# Substitutions in a minibinder against protein-L-isoaspartate O-methyltransferase

Our target was protein-L-isoaspartate O-methyltransferase from Gammaproteobacteria.

Target sequence: MKDPATRLIEQIRLDFEATADTTGLQSLAPEVEAALTRVPRHHFVPARQQSQAWDNTALPIGHQQTISQPFVVALMTQLLNLSPKARVLEVGTGCGYQTAILAELAREVFTIEVIPELAESARERLRTLGYDNVHTRVGDGHAGWPEEAPFDAIIVTAGAPRIPASLEEQLRPNGRMVIPVNSDWQSQDLVVATRNESGELDCQRVLAVRFVPLVGKKS

Starting binder: MKELEFLKGKSFVNVNYADKDDEAAGSVYLKVPDDATLKEVDKIVDKWLKENDAKGYGQVLVPNVKEDE

The predicted pose of the binder on its target:
Amino acid sequence: MKDPATRLIEQIRLDFEATADTTGLQSLAPEVEAALTRVPRHHFVPARQQSQAWDNTALPIGHQQTISQPFVVALMTQLLNLSPKARVLEVGTGCGYQTAILAELAREVFTIEVIPELAESARERLRTLGYDNVHTRVGDGHAGWPEEAPFDAIIVTAGAPRIPASLEEQLRPNGRMVIPVNSDWQSQDLVVATRNESGELDCQRVLAVRFVPLVGKKS
Amino acid sequence: MKELEFLKGKSFVNVNYADKDDEAAGSVYLKVPDDATLKEVDKIVDKWLKENDAKGYGQVLVPNVKEDE
Repeated sequence: MKDPATRLIEQIRLDFEATADTTGLQSLAPEVEAALTRVPRHHFVPARQQSQAWDNTALPIGHQQTISQPFVVALMTQLLNLSPKARVLEVGTGCGYQTAILAELAREVFTIEVIPELAESARERLRTLGYDNVHTRVGDGHAGWPEEAPFDAIIVTAGAPRIPASLEEQLRPNGRMVIPVNSDWQSQDLVVATRNESGELDCQRVLAVRFVPLVGKKS
Repeated sequence: MKELEFLKGKSFVNVNYADKDDEAAGSVYLKVPDDATLKEVDKIVDKWLKENDAKGYGQVLVPNVKEDE
């Protein structure tokens, strides 16, 4: 009988294959797969959701928040193209699951959460799990973390009408940003932005996404 | 896994959902027409959610879906 992490990895591999023509990523990278296996996703999920902790789906975690679908976590992580020496900014710590995945792959992770209770809970969880290369802050993610800039990579977990100028300024030359950007009032594009040799930001739409409210307003 | 094998080369939307009490969650892959607009995809998703008494947490759209004009 395969363990839950192995089954999840198999599902994510199929998701990568099914999306390869759109994303340009032909397969799940071995280092991202290893991170997904090592990070104990069930520690980021409330007791009532434990039976589904390793399902390839977003799960509600209270306070109108979710833990992201493992495929989305894997995809956004791989799009960052992290090296083990990378310094990464994450905007939107949430429960800390994406943060832990980044911490397995990068030298340092700087993560910002606007909600103090979520930030403190994630900080303690990450410390207890031994991720001592993670630095947390309560604050406005739009402003970034200029004291620690520049960053090799920036990941944003909440949609924005445009790429914030502060985050663009804090991205290292040849650095990558992965961010969901509103394309109009009805859709979001998952964008990979790379700072080119001239210092300008080259953007590529990767997937169309739609993040819907946690409540059932559409019924 | 079988669902993804049938979806190779097709347009689809992957919907993450939960029941109204946030007790059971899941993920579903819905085939969509290759020439569907984003509005048409949304209608497909909304219909499925209503029929299953569920709410959505997010969705991922995969190729050949045209953007709304």

All the structures and binding effects that follow were predicted by computation, and none was measured.

## Trial 1: p.Asp21Gln/p.Glu23His

The first trial put p.Asp21Gln/p.Glu23His into a binder loop, and it ranked about level with the starting design. Gln21 kept the backbone hydrogen bond to the target's Arg48, and binder Asp22 added another. His23, like the glutamate before it, only grazed the target. Since these bonds used backbone atoms, the two side chains probably mattered little. Neither substitution was kept.

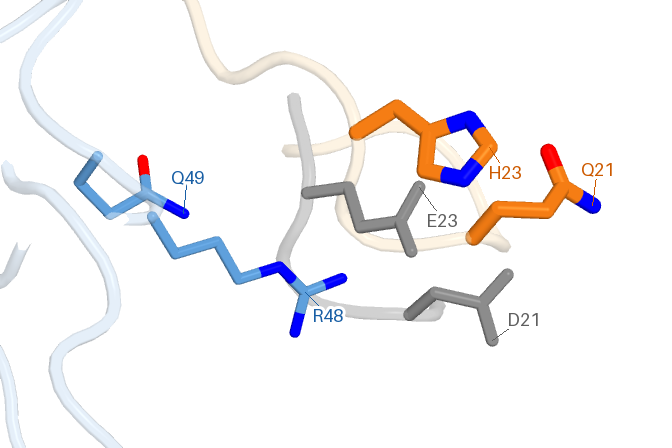
The p.Asp21Gln/p.Glu23His sites near target Arg48 and Gln49, with old side chains in gray, new ones in orange and target residues in blue. Only one of the repeated predictions is pictured each time, with dashes for its possible hydrogen bonds; only those that persist from model to model count as bonds in the text.

## Trial 2: p.Val62Met

With p.Val62Met, in its third strand, the binder was predicted to bind more tightly than the starting design. Valine had scarcely reached the target's Ala18 and Thr19, whereas methionine rested against Thr19. The longer, flexible side chain probably bridged a gap to that helix. This became the best design so far.

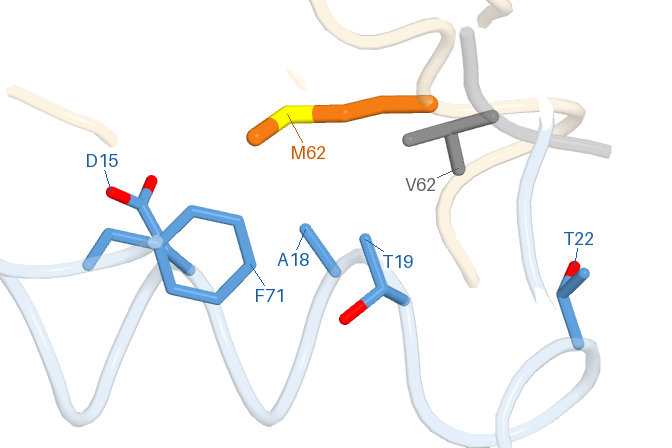
The p.Val62Met site with target Ala18, Thr19 and Thr22.

## Trial 3: p.Tyr57Trp/p.Gln59Glu

In the same strand, p.Tyr57Trp/p.Gln59Glu ranked lower than the best design so far and was dropped. Tryptophan still lay against the target's Pro60 and Thr66 and gained a backbone hydrogen bond with Val212, but lost Leu214. Glu59 added a salt bridge to target Arg210. The lost hydrophobic contact may have outweighed these gains, though we cannot separate the two substitutions.

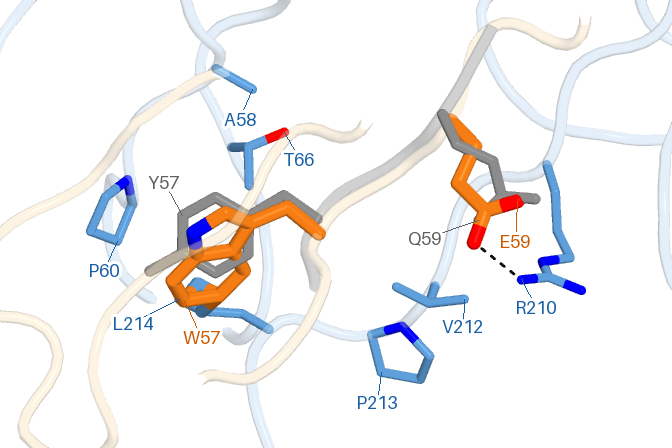
The p.Tyr57Trp/p.Gln59Glu sites among target Pro60, Thr66, Arg210 and Leu214.

## Trial 4: p.Met1Trp/p.Asn16Asp

Predicted binding was far weaker with p.Met1Trp/p.Asn16Asp, and both were discarded. At the binder's N-terminus, tryptophan gave up methionine's contact with target Leu14. In the first strand, Asp16 still bonded to target Gln69, but lost the packing against Thr57 and the hydrogen bond to Ala58's backbone. Asparagine's amide can donate a hydrogen bond and a charged aspartate cannot, which may explain part of the loss.

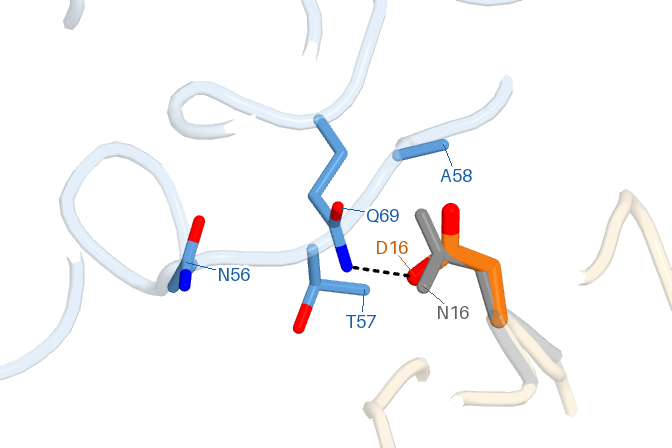
The p.Asn16Asp site beside target Thr57, Ala58 and Gln69.

## Trial 5: p.Leu38Lys/p.Pro63Val

Next came p.Leu38Lys/p.Pro63Val, which ranked higher and was carried forward. In the binder's second helix, Leu38 had hardly met the target. Lysine formed a salt bridge with target Asp189, hydrogen-bonded to Ser183 and leaned on Ala208. In the third strand, Val63 settled against target Thr19. Either substitution could have helped.

The strand also appeared to slip by one residue. Binder Gln59 lost its backbone pairing with target Arg210, and Val60 and Met62 now paired with target Arg210 and Ala208, respectively.

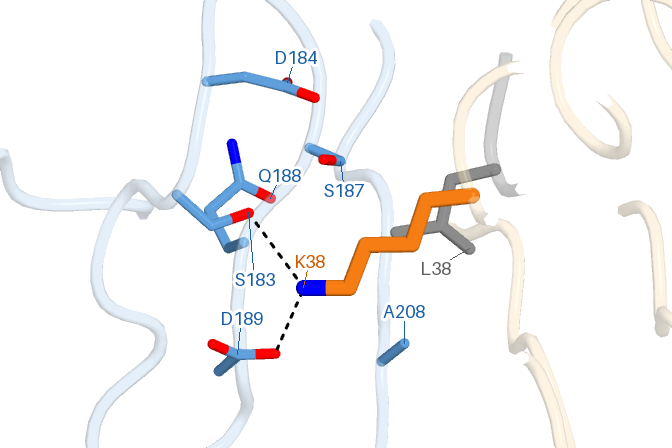
The p.Leu38Lys site with target Ser183, Asp189 and Ala208.

## Trial 6: p.Asp22Glu/p.Lys38Leu

The p.Asp22Glu/p.Lys38Leu variant was expected to be a weaker binder and was set aside. Restoring leucine preserved the contact with target Ala208 but removed the bonds to Ser183 and Asp189. The binder's loop residue 22 switched its backbone hydrogen bond from target Arg48 to Gln49. Losing lysine's polar contacts seemed the likelier cost.

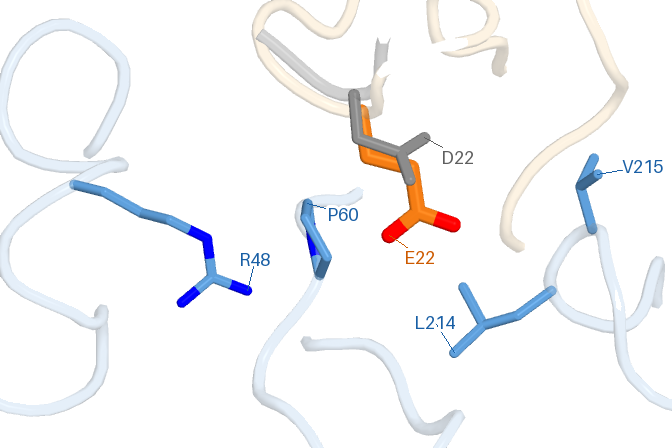
The p.Asp22Glu site near target Arg48 and Pro60.

## Trial 7: p.Asp22Glu/p.Tyr57Gln/p.Leu61Glu

The combination p.Asp22Glu/p.Tyr57Gln/p.Leu61Glu ranked far lower and went no further. The binder could not be placed reliably, so we can reason only from what was removed. Tyr57 had covered a patch including target Leu59, Pro60 and Leu214, while Leu61 had nestled against target Phe71, Val72 and Leu207. Polar or charged replacements probably suited those oily surfaces poorly.

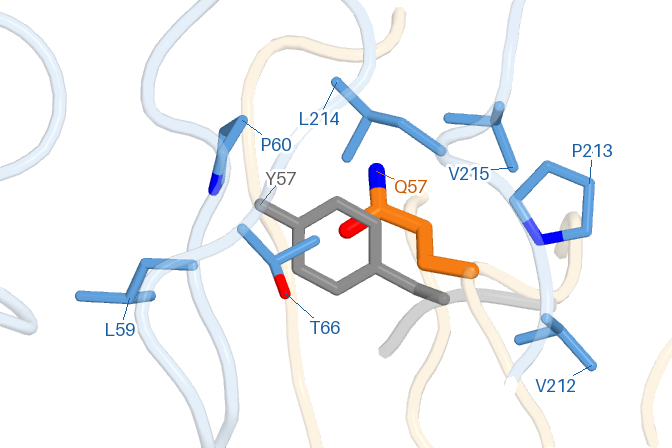
The p.Tyr57Gln substitution laid onto the earlier design's pose, near target Leu59, Pro60 and Leu214.

## Trial 8: p.Asp42Glu/p.Leu61Phe/p.Glu67Gly

With p.Asp42Glu/p.Leu61Phe/p.Glu67Gly, the design was predicted to bind more weakly, and it was not kept. In the second helix, Glu42 lost aspartate's salt bridge to target Arg210 and, although it bonded to Ser187, approached the negatively charged Asp184. Phe61 exchanged target Val72 for Thr19, and Gly67, in the binder's tail, made no lasting contact. Trading attraction for repulsion at position 42 was one plausible cause.

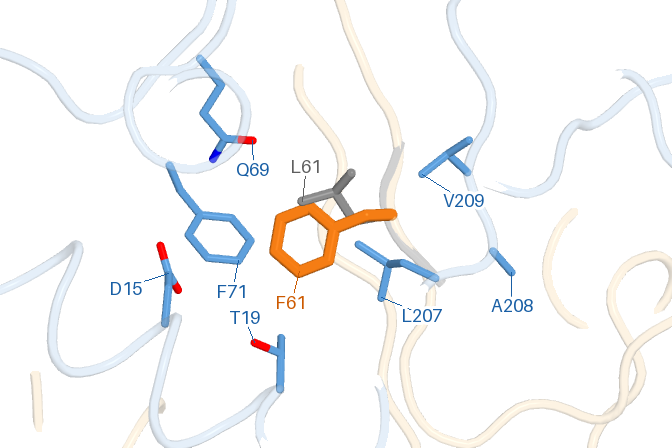
The p.Leu61Phe site among target Thr19, Phe71 and Leu207.

## Trial 9: p.Lys38Leu/p.Asn64Asp

The pair p.Lys38Leu/p.Asn64Asp made predicted binding far weaker and was rejected. Leu38 again lacked the bonds to target Ser183 and Asp189. Just past the third strand, Asp64 replaced a hydrogen bond to target Thr22 with a salt bridge to Arg205. The whole binder shifted, and its Leu4 left target Asp15 and Ala18. That wider disturbance may explain the size of the drop.

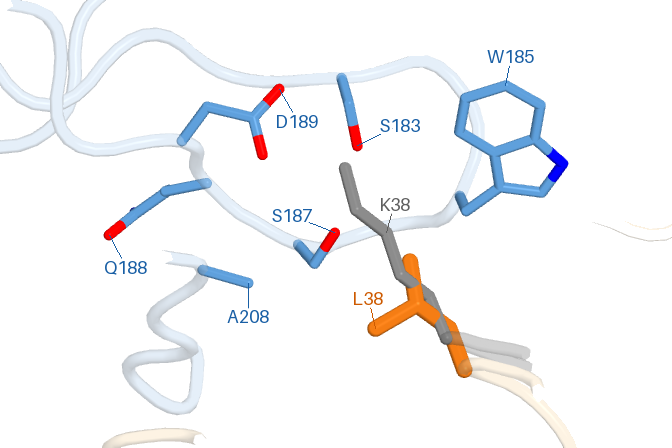
The p.Lys38Leu site with target Ser183, Trp185, Ser187 and Asp189.

## Trial 10: p.Lys2Ser/p.Lys38Leu

The p.Lys2Ser/p.Lys38Leu variant ranked lower, leaving the best design so far unchanged. Near the N-terminus, Ser2 merely brushed target Leu14, while Leu38 once more forfeited target Ser183 and Asp189. The return to leucine was never tested alone, but it had now lost with three different partners, which pointed to a real role for lysine in the predictions.

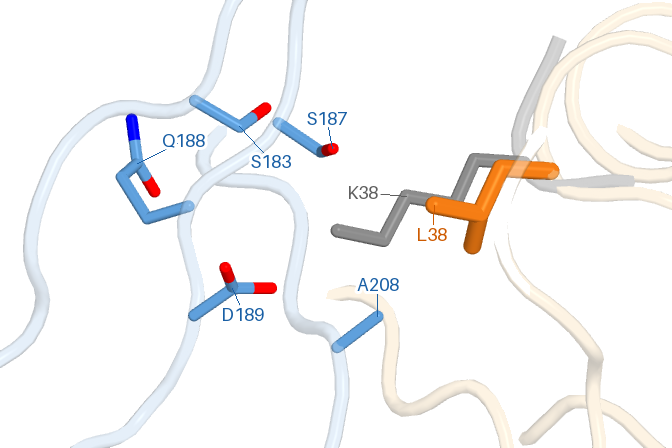
The p.Lys38Leu site beside target Ser183, Asp189 and Ala208.

## Trial 11: p.Gly58Leu/p.Gln59Ile/p.Met62Gln

A design carrying p.Gly58Leu/p.Gln59Ile/p.Met62Gln was expected to be a far weaker binder and was discarded. Binder positions 58 and 62 lost their backbone pairing with target Val212 and Ala208. Ile59 lost glutamine's hydrogen bond to target Ser68 and its packing against Val72 and Phe211. Much of the third strand seemed to have loosened, and no single substitution could be blamed.

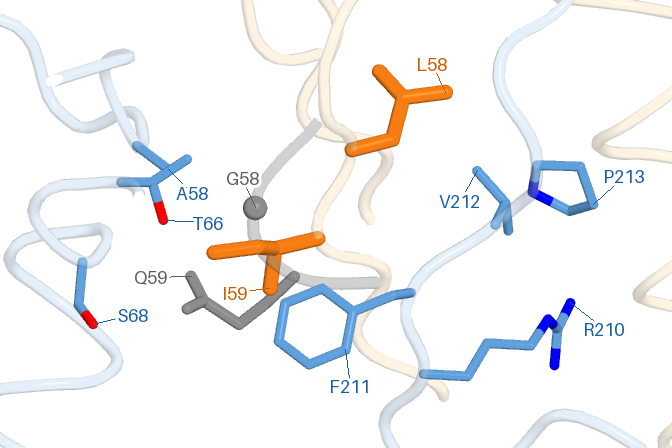
The p.Gly58Leu/p.Gln59Ile sites near target Ser68, Phe211 and Val212.

## Trial 12: p.Leu7Met/p.Glu67Tyr

Predicted binding weakened with p.Leu7Met/p.Glu67Tyr, so neither was retained. In the first helix, Met7 lost leucine's faint contact with target Ala18. Tyr67 removed a negative charge near target Asp189 and lay against Asp189 and Arg205, which hardly explained a decline. The cost may have arisen elsewhere, as binder Asp42, Lys55 and Tyr57 lost packing against target Arg210, Val215 and Leu214, respectively.

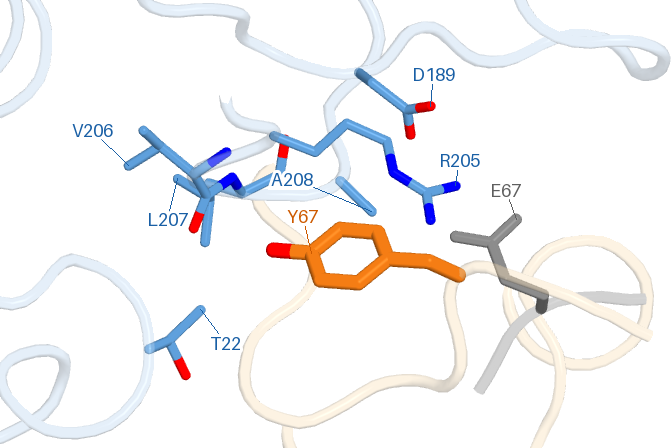
The p.Glu67Tyr site with target Asp189 and Arg205.

## Trial 13: p.Glu67Asp

On its own, p.Glu67Asp left predicted binding essentially unchanged and was not adopted. The shorter acid gained a salt bridge with target Arg205 but remained close to Asp189. With both charges nearby, this patch may have offered little reason to prefer one acid over the other.

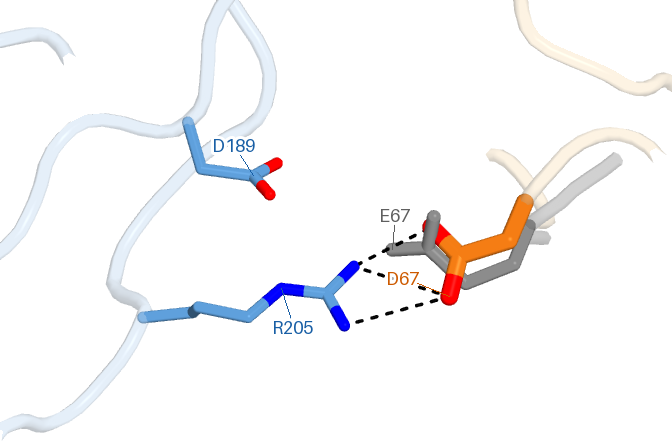
The p.Glu67Asp site beside target Asp189 and Arg205.

## Trial 14: p.Tyr57Val/p.Val60Asp/p.Met62Val

Back in the third strand, p.Tyr57Val/p.Val60Asp/p.Met62Val ranked lower and was dropped. Backbone pairing survived at binder positions 60 and 62, and Asp60 added a salt bridge to target Arg210. Val57, however, retained only target Ala58 from tyrosine's broad footprint. As in trial 3, a new charge pair perhaps failed to repay lost packing.

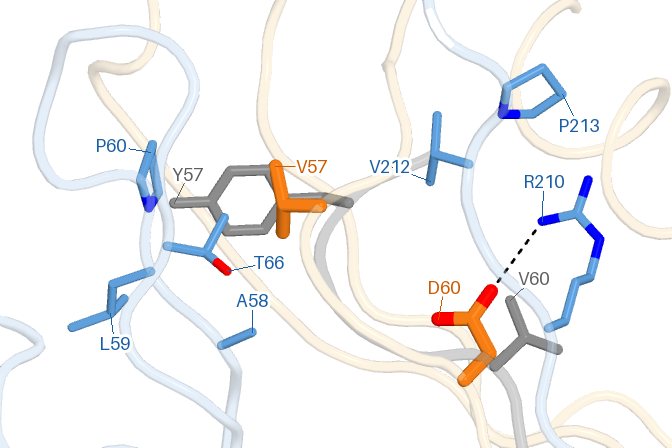
The p.Tyr57Val/p.Val60Asp sites among target Ala58, Pro60, Thr66 and Arg210.

## Trial 15: p.Leu4Phe/p.Asp22Ala/p.Ala25Ile

The p.Leu4Phe/p.Asp22Ala/p.Ala25Ile design was predicted to bind far more weakly and was set aside. In the first helix, Leu4 had fitted against target Leu14, Asp15 and Ala18; the bulkier phenylalanine met Gln11 and Leu14 instead. Ala22 lost the backbone hydrogen bond to target Arg48. In the second strand, Ile25 gained packing against target Leu59 and Pro60, apparently too little to compensate.

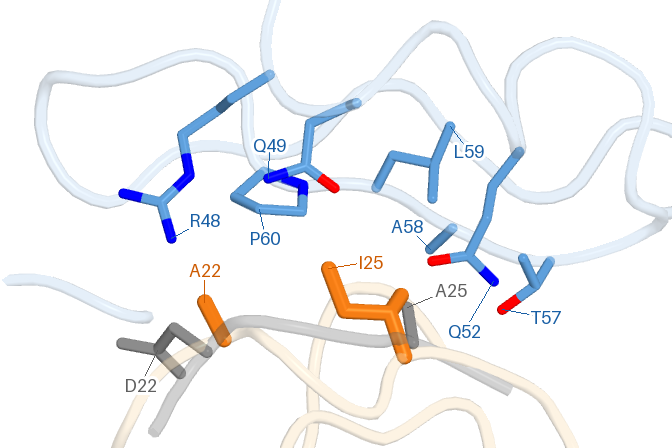
The p.Asp22Ala/p.Ala25Ile sites near target Arg48, Gln52, Leu59 and Pro60.

## Trial 16: p.Glu3Leu/p.Asp42Asn

Predicted binding was stronger with p.Glu3Leu/p.Asp42Asn, which became the best design so far. Neutral Asn42 replaced the salt bridge to target Arg210 with a hydrogen bond and rested against Gln186, to which binder Asp46 now also bonded. An amide may suit a surface that carries the target's Asp184 as well as Arg210. Position 3, in the binder's first helix, had no steady contact before or after, though an indirect contribution remained possible.

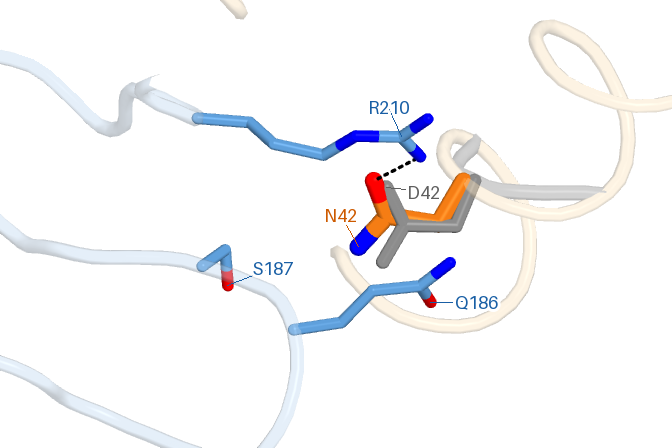
The p.Asp42Asn site with target Gln186, Ser187 and Arg210.

## Trial 17: p.Lys2Ser/p.Ala24Thr/p.Gly58Leu

The combination p.Lys2Ser/p.Ala24Thr/p.Gly58Leu ranked higher, and all three were carried forward. The loop residues Ser2 and Thr24 made little or no contact. Leu58 gave up glycine's backbone pairing with target Val212 and tucked against Ala58, Leu59 and Thr66. Binder Tyr57 moved from that patch toward target Arg210 and Val212, and this repacking plausibly drove the gain. Recall that Leu58 also appeared in trial 11, where Gln59 and Met62 were replaced; its effect probably depended on its neighbors.

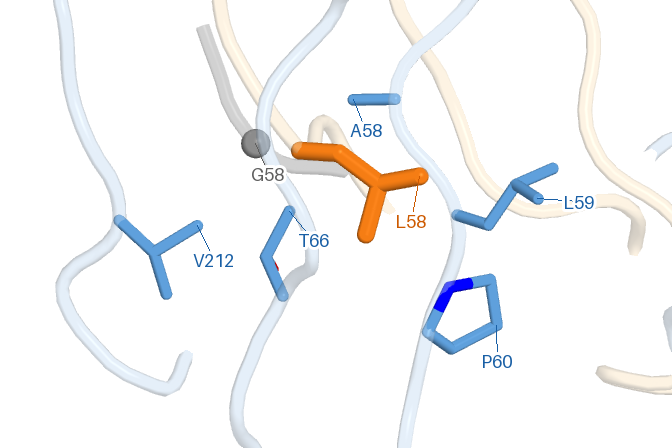
The p.Gly58Leu site among target Ala58, Leu59, Thr66 and Val212.

## Trial 18: p.Gln59Tyr

With p.Gln59Tyr alone, the design was expected to be a weaker binder, so glutamine stayed. Tyrosine kept the packing against target Val72 and Phe211 but lost the hydrogen bonds to Ser68 and the backbone of Gln69. This site apparently favored a flexible amide that could both pack and reach polar partners.

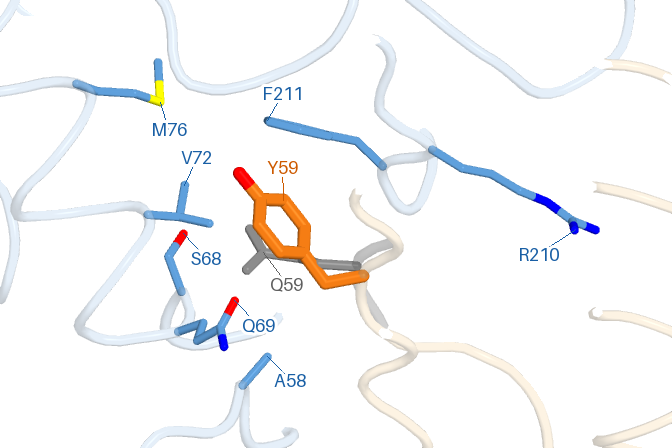
The p.Gln59Tyr site with target Ser68, Gln69, Val72 and Phe211.

## The final design and what this target wanted

The overall best design came from trial 17 and ranked far higher than the start, with a confidently predicted interface. It carried p.Lys2Ser/p.Glu3Leu/p.Ala24Thr/p.Leu38Lys/p.Asp42Asn/p.Gly58Leu/p.Val62Met/p.Pro63Val.

Final binder: MSLLEFLKGKSFVNVNYADKDDETAGSVYLKVPDDATKKEVNKIVDKWLKENDAKGYLQVLMVNVKEDE

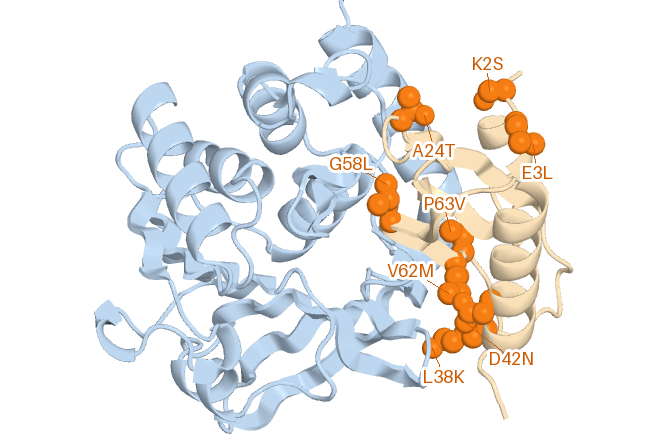
The whole final complex, with the target in pale blue, the binder in pale orange and side chains that differ from the start as orange spheres.

So what did the predictions favor? At the center was the binder's third strand, paired through the backbones of Val60 and Met62 with target Arg210 and Ala208. Along it, they favored an aromatic side chain at 57, aliphatic ones at 58, 61 and 63, glutamine at 59 and methionine at 62. Only the last two preferences were isolated by single substitutions.

Around that strand, the predictions favored leucine at binder position 4 against the target helix bearing Leu14 and Ala18, and an amide at 16 for target Ala58 and Gln69. In the second helix, they favored lysine at 38 facing target Asp189 and a neutral amide at 42 beside target Gln186 and Arg210.

The changes to avoid, judging mostly from combined substitutions, were small or polar residues at binder position 57, acids at 16 or 61, a bulky ring at 4, and the loss of Lys38 or Gln59. A new salt bridge was generally a poor trade in these predictions when it came at the expense of existing packing and hydrogen bonds.